# Side-chain changes in a nanobody modelled against a DUF559 protein

The target was a DUF559 domain-containing protein from Devosiaceae, possibly a single domain of it, with the sequence: MGQRTELARKLRREPTPAELRFWEILYTFRQSGWHFRRQVPVGPYIVDFACKRAKLAFEIDGDSHYSDAGLAADAVRTAYIEERGYRVVRFTNLDVLGNPEGVYLLVADALKSAPPNLPLKRGRNRLDER

The starting binder was a 125-residue nanobody (VHH) with the sequence: DVQLVESGGGLVQPGGSLRLSCAASGRTFSTYTMGWFRQAPGKAREFVVAIFAGGDTIDAVSLEGRFTISRDNAKNTVYLQINSLRPEDTAVYYCASDRRTGLLASKRSSGYDYWGQGTLVTVSS

Computed backbone of the complex, before any changes:
């Protein structure tokens, strides 16, 4: 009951302004060949953004994450996602909306520190933007 | 199971320099955010500087670049270089680590899961 209900509720919500801005911040990385997905189910949770190749999950936290109850729930959620092989990188709404350059740099740092893998391939020419 | 042990504190003259070390044990910290905090007598613990897994750093704006963090993942150790020491830098300095990486969270003590015992730096006035 709880897991399906929570997943369904997550899937129905529209992105916040910070989530839209974060997707825009990811543009340069996506053009460089990094693949990101939005609203990624991981068990009972929906991760805001993930890069499977880098094993990175990005969370855009609202103000409730900084209450005592929010911090406890956040720890359980984070542990679950990490058990599934992801490293979690967190931003507040204020980070994303008020310091997008800092957010960009931290995403770049996280991708740089990802587990060893093949170099990022230049795709064949961009498939039609047409 | 995880330990962070700071060392290198002591008494120094104004204008001097000091390097603190934080040796981590119990696991490899190469993917962790590592941070330094300090607590002067009678004051709240405050953020000094942090280093992310990829090597990028952030510092407290007021410190004017006098504090430089670095990491040596092979030794599982983080360093804090303090230059141009001032009497107001007198404090207990704490090393901290957090598996999660966050921009604002890396500046807050609540964003770190593991803490060392601290090392005292005294700058003579």
């Amino acid at each position: 009951m709880g897991q399906r209900t929570e997943l369904a509720r997550k899937l129905r919500r529209e992105p916040t302004p910070a989530e839209l801005r974060f997707w825009e911040i990811l543009y340069t990385f996506r053009q460089s060949g990094w693949h990101f997905r939005r609203q990624v189910p991981v068990g009972p949770y929906i991760v805001d953004f993930a890069c499977k190749r880098a094993k990175l999950a990005f969370e855009i936290d609202g103000d409730s994450h900084y209450s005592d109850a929010g911090l406890a729930a956040d720890a359980v959620r984070t542990a679950y996602i990490e058990e599934r092989g992801y490293r979690v990188v967190r931003f507040t709404n204020l980070d994303v909306l008020g310091n997008p350059e800092g957010v960009y740099l931290l995403v770049a740092d996280a991708l740089k520190s990802a587990p060893p893998n093949l170099p990022l391939k230049r795709g064949r020419n961009r498939l039609d933007e047409r | 199971d995880v330990q962070l042990v700071e060392s290198g504190g002591g008494l120094v003259q104004p204008g001097g320099s000091l390097r603190l070390s934080c040796a981590a044990s119990g696991r490899t910290f190469s993917t962790y955010t590592m941070g330094w905090f300090r607590q002067a007598p009678g004051k709240a613990r405050e953020f000094v500087v942090a280093i992310f897994a990829g090597g990028d750093t952030i510092d407290a704006v007021s410190l004017e670049g006098r504090f430089t963090i670095s990491r040596d993942n092979a030794k599982n150790t983080v360093y804090l270089q303090i230059n141009s020491l001032r009497p107001e830098d007198t404090a207990v300095y704490y090393c901290a680590s957090d598996r999660r990486t966050g921009l604002l969270a890396s500046k807050r003590s609540s964003g770190y899961d593991y803490w060392g015992q601290g090392t005292l730096v005294t700058v003579s006035s």

The site spanned a helical stretch of the target bearing Leu105, Leu106, Asp109 and Lys112, a strand running from Arg87 to Thr92, and nearby helical residues including Thr78, Glu82 and Asp95. The nanobody's CDR2 loop lay against Leu106, Asp109 and Lys112, while its CDR3 loop reached across the strand and the helices around it. Numbering is sequential along each chain and follows no antibody scheme.

All structures and outcomes described here were predicted by computation, and none was measured experimentally. Each trial applied one swap to the current lead, the best design up to that point, and was compared with it.

## p.Asp98Leu

In the first trial, p.Asp98Leu seemed to help predicted binding, and the variant became the current lead. Neither aspartate nor leucine at this CDR3 position kept a steady contact with the target, so the contacts did not explain the gain. Replacing a charge with a hydrophobic side chain may have acted indirectly, through the shape of the loop.

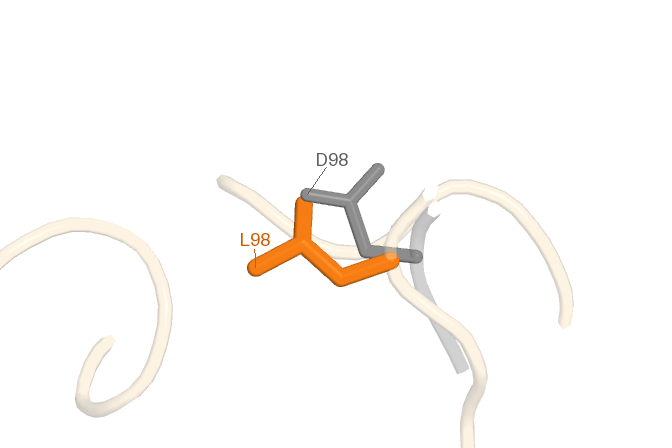
The p.Asp98Leu swap is shown with the old side chain in gray and the new one in orange; target residues, blue in these close-ups, are too distant to be drawn here. These views use one predicted model apiece and draw its polar contacts as dashes; only those that persist from model to model count as bonds in the text.

## p.Phe52Leu

The effect of p.Phe52Leu was to weaken predicted binding greatly, and it was discarded. The binder's Phe52, in CDR2, had rested against the target's Leu106 and Asp109. With leucine, the complex could not be modelled reliably. Leucine is hydrophobic but smaller and without a flat face, which suggested that hydrophobicity alone was insufficient here.

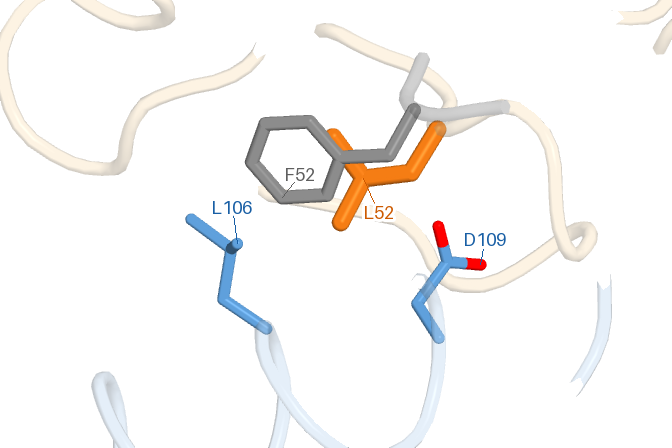
The p.Phe52Leu swap is shown beside target Leu106 and Asp109.

## p.Phe52Trp

In the predictions, p.Phe52Trp appeared to compromise binding severely, so phenylalanine stayed. Tryptophan preserved the aromatic character of the residue facing the target's Leu106 and Asp109, yet gave no trustworthy docking arrangement. Taken with the leucine result, this implied a requirement for size and shape, with the fused rings perhaps too bulky for the space.

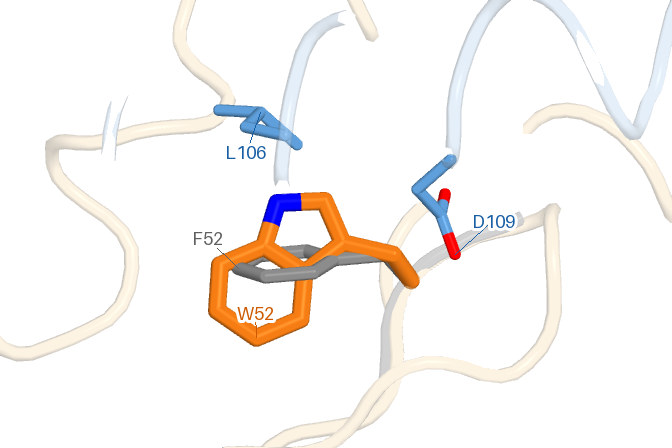
The p.Phe52Trp variant is laid onto the earlier design's pose, with target Leu106 and Asp109.

## p.Gly54Lys

The predicted affinity of the p.Gly54Lys variant sank far below that of the current lead, which was retained. The backbone of the binder's Gly54 had hydrogen-bonded to the target's Asp109 and Lys112, whereas the variant had no dependable placement. Although lysine might seem a natural partner for Asp109, this part of CDR2 approached the helix with its main chain and probably left little room for a side chain.

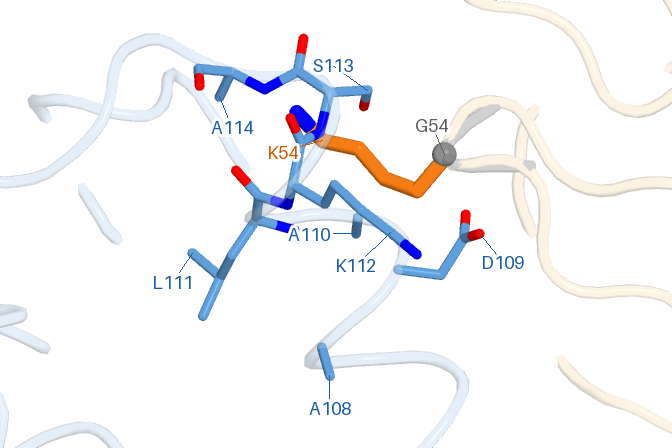
The p.Gly54Lys variant is laid onto the earlier design's pose, with the target stretch from Ala108 to Ala114.

## p.Gly102Ile

According to the modelling, p.Gly102Ile rendered the binder much less potent at binding the target, and it was dropped. The binder's Gly102, in CDR3, had only grazed the target's Arg90 and Leu106, but with isoleucine the position of the nanobody became uncertain. Because the glycine sat between two interface residues, the binder's Thr101 and Leu103, a branched side chain may have crowded them or restricted the backbone angles they needed.

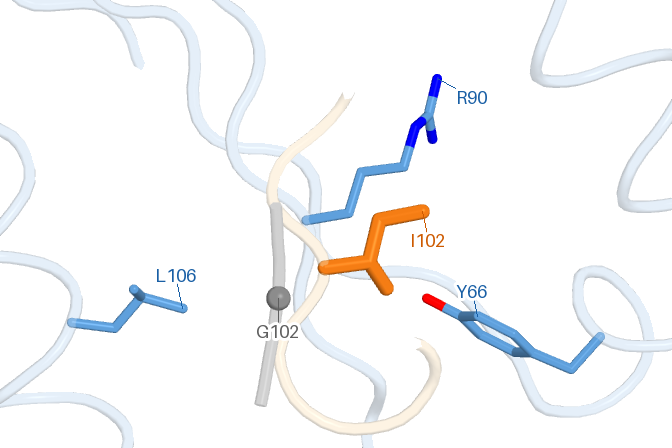
The p.Gly102Ile swap is shown with target Tyr66, Arg90 and Leu106.

## p.Leu104Tyr

The p.Leu104Tyr swap was classed as strongly affinity-enhancing in the predictions and was carried forward. In the preceding lead, this CDR3 leucine lay against the target's Thr92, and tyrosine did the same. Elsewhere, the binder's Arg100 ceased to sit near the target's Arg90, separating two positive charges. The broader ring may have fitted the surface better, and reduced repulsion may have contributed, although the contacts changed little for so large a gain.

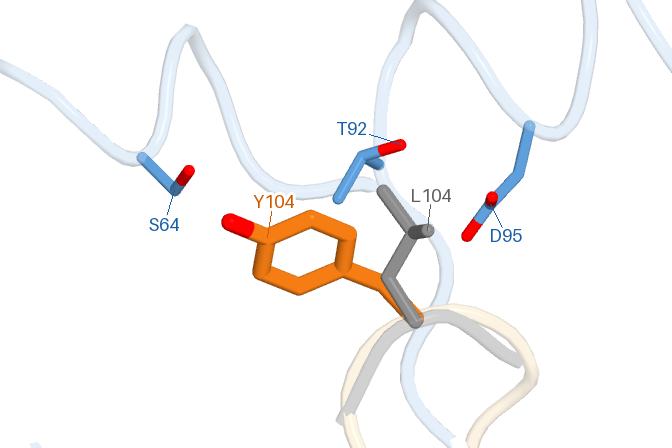
The p.Leu104Tyr swap is shown with target Ser64, Thr92 and Asp95.

## p.Tyr104Phe

The p.Tyr104Phe swap seemed to matter little for predicted binding, and the current lead kept its tyrosine. Phenylalanine maintained the contact with the target's Thr92 and added a hydrogen bond from its backbone to the target's Asp95. Since the two side chains differ only by a hydroxyl group, the benefit of tyrosine most likely came from its ring.

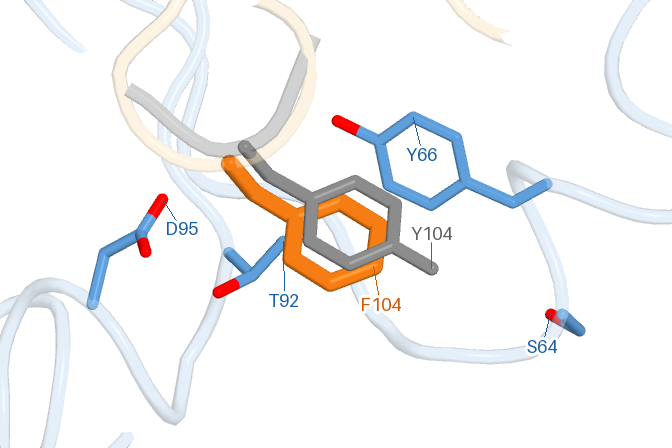
The p.Tyr104Phe swap is shown with target Ser64, Tyr66, Thr92 and Asp95.

## p.Gly54Pro

What p.Gly54Pro did to computed binding was weaken it sharply, and the glycine was kept. Where the binder's Gly54 had formed backbone hydrogen bonds with the target's Asp109 and Lys112, proline yielded no credible complex. Proline lacks an amide hydrogen and constrains the main chain. Since the chemically very different lysine had fared similarly, the position probably depended on the small size or conformational freedom of glycine.

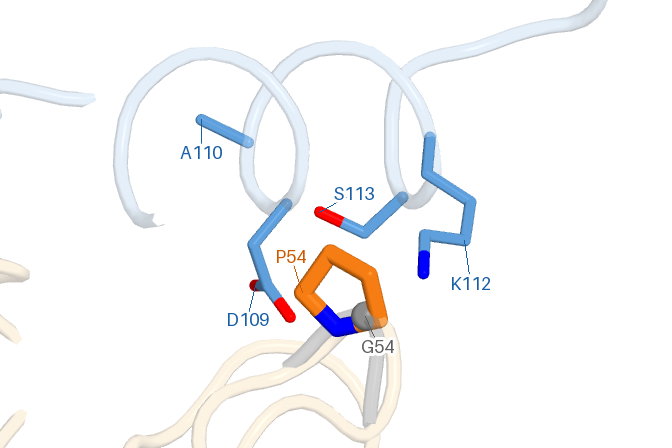
The p.Gly54Pro variant is laid onto the earlier design's pose, with target Asp109, Ala110, Lys112 and Ser113.

## p.Arg100Ser

The p.Arg100Ser swap appeared to compromise predicted binding and was not adopted. In CDR3, the binder's Arg100 had leaned on the target's Thr78 and formed a salt bridge with its Glu82. Serine gave up both and instead hydrogen-bonded to the backbone of the target's Val88. That bond apparently could not replace the reach and positive charge of arginine.

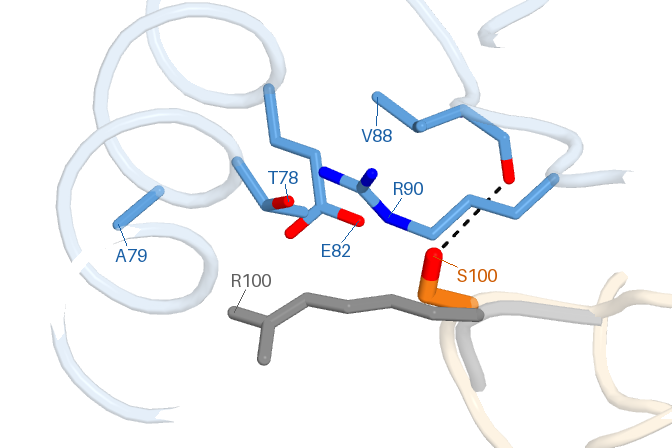
The p.Arg100Ser swap is shown with target Thr78, Ala79, Glu82, Val88 and Arg90.

## p.Tyr104Ile

For the p.Tyr104Ile variant, modelled affinity fell far below that of the current lead, and tyrosine remained. Isoleucine touched the target's Asp95 in place of Thr92, and the changes spread across the interface. The binder's Phe52 and Asp56 lost contact with the target's Leu105, while the binder's Arg100 gained a salt bridge with target Asp74 but again approached the like-charged Arg90. Both aliphatic residues at position 104 had thus done much worse than tyrosine, whereas phenylalanine matched it, suggesting that a ring helped to seat the whole binder.

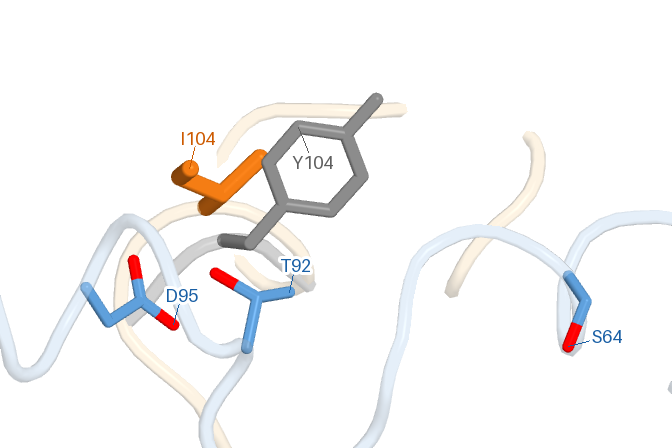
The p.Tyr104Ile swap is shown with target Ser64, Thr92 and Asp95.

## p.Phe52Glu

Relative to the current lead, p.Phe52Glu was expected to leave the binder far less potent at binding, and it was set aside. The binder's Phe52 by then contacted the target's Leu105, Leu106 and Asp109; with glutamate, no binding mode could be assigned with confidence. A carboxylate would suit neither the leucines nor the aspartate. As leucine and tryptophan had also been poorly tolerated, losing the particular fit of phenylalanine was the likely common cause.

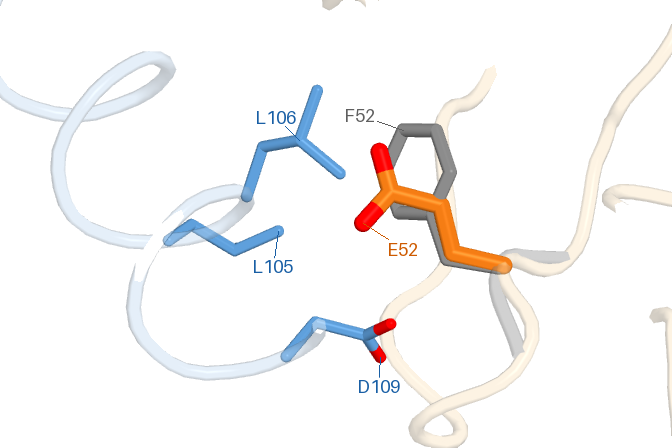
The p.Phe52Glu variant is laid onto the earlier design's pose, with target Leu105, Leu106 and Asp109.

## p.Thr101Ser

The predictions classed p.Thr101Ser as strongly affinity-reducing, so threonine was retained. Both residues at this CDR3 position lay against the target's Val89 and made a main-chain hydrogen bond with the backbone of its Arg90, leaving the loss unexplained by the contacts. The methyl group of threonine may have tightened the packing or favored the extended backbone suited to pairing with a strand.

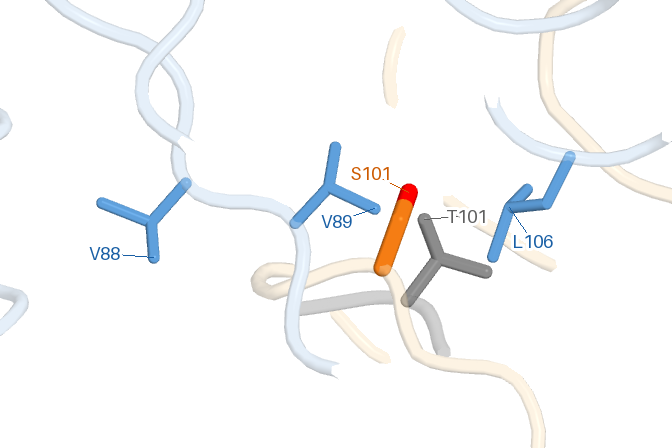
The p.Thr101Ser swap is shown with target Val88, Val89 and Leu106.

## p.Gly55Met

The p.Gly55Met swap seemed to hurt predicted binding badly and was not kept. The binder's Gly55, in CDR2, had made a backbone hydrogen bond to the target's Asp109, and the methionine variant could not be placed reliably. As at position 54, a side chain may have distorted the turn that presented the backbone to this aspartate.

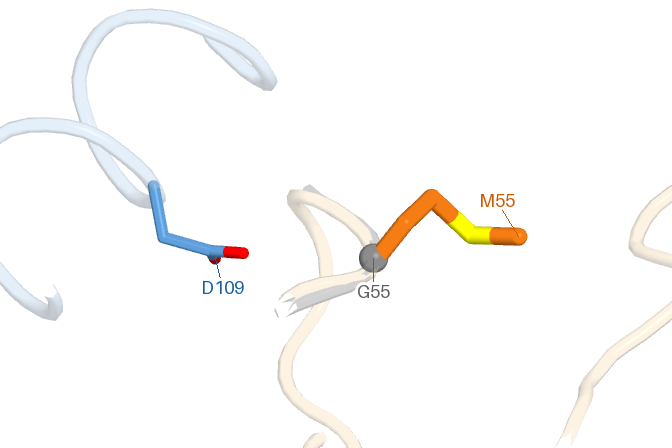
The p.Gly55Met variant is laid onto the earlier design's pose, with target Asp109.

## p.Leu103Lys

The computed effect of p.Leu103Lys was a marked weakening of binding, and the current lead stood. The binder's Leu103, in CDR3, had nestled among the target's Phe91, Asp95, Gly102, Val103 and Leu106. Lysine left the geometry of the complex unresolved. Burying a charge in this largely nonpolar patch was probably too costly, even with Asp95 nearby.

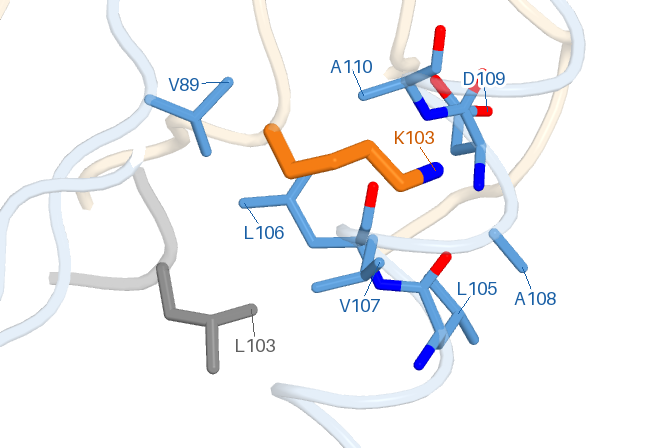
The p.Leu103Lys variant is laid onto the earlier design's pose, with target Val89 and the stretch from Leu105 to Ala110.

## p.Arg99Tyr

In the modelling, p.Arg99Tyr appeared to boost binding, and the variant became the current lead. The binder's Arg99, in CDR3, had formed a salt bridge with the target's Glu82, which tyrosine only brushed. The contacts therefore did not account for the improvement. The neighboring Arg100 of the binder still paired with Glu82, so the lost bridge may have been redundant.

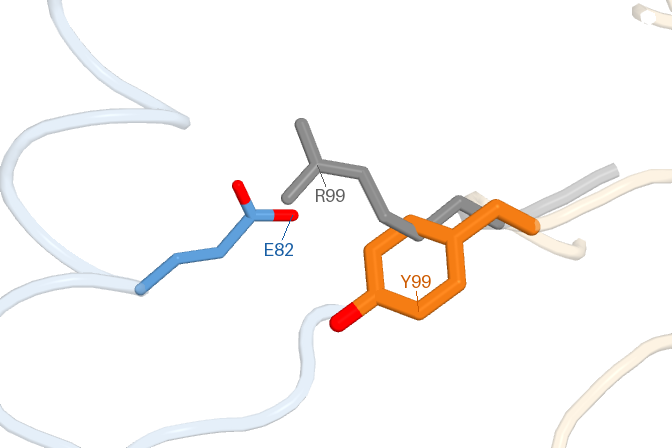
The p.Arg99Tyr swap is shown with target Glu82.

## The resulting design

The best design overall carried p.Asp98Leu/p.Arg99Tyr/p.Leu104Tyr, all in CDR3. It was predicted to bind far better than the starting nanobody, and its interface was modelled with confidence. In that complex, the binder's Tyr104 lay against the target's Tyr66 and Thr92 and hydrogen-bonded through its backbone to Asp95.

Its sequence was: DVQLVESGGGLVQPGGSLRLSCAASGRTFSTYTMGWFRQAPGKAREFVVAIFAGGDTIDAVSLEGRFTISRDNAKNTVYLQINSLRPEDTAVYYCASLYRTGLYASKRSSGYDYWGQGTLVTVSS

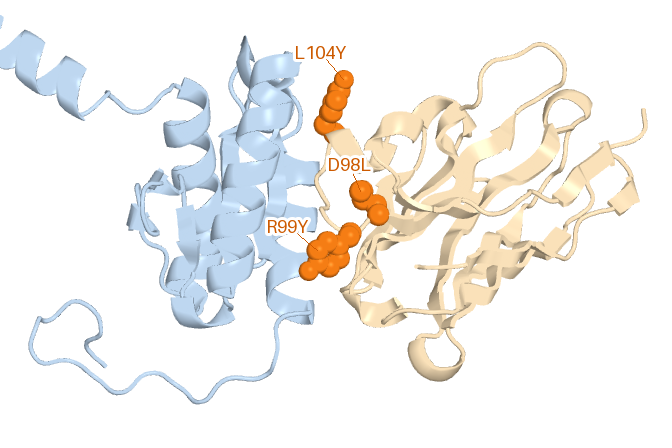
The whole final complex is shown with the target in pale blue, the binder in pale orange and the side chains that differ from the start as orange spheres.

## What the target asked of a binder

In CDR2, the predictions favored phenylalanine at binder position 52, against the target's Leu105, Leu106 and Asp109, and glycines at positions 54 and 55. The backbone of binder residues 53 to 56 hydrogen-bonded to Asp109, and the binder's Asp56, which was never varied, formed a salt bridge with target Lys112.

In CDR3, they favored arginine at position 100 for the target's Glu82, threonine at 101 against its strand, glycine at 102, and leucine at 103 in the nonpolar patch around its Phe91 and Val103. Position 104 was best served by an aromatic ring beside target Thr92, with tyrosine and phenylalanine about equal. Leucine at 98 and tyrosine at 99 were preferred to the original charged residues, for reasons the contacts left open.

The predictions argued against adding side chains at these three glycines, altering the size or charge of Phe52, placing a positive charge at 103, shortening Arg100 or Thr101 to serine, and using an aliphatic residue at 104.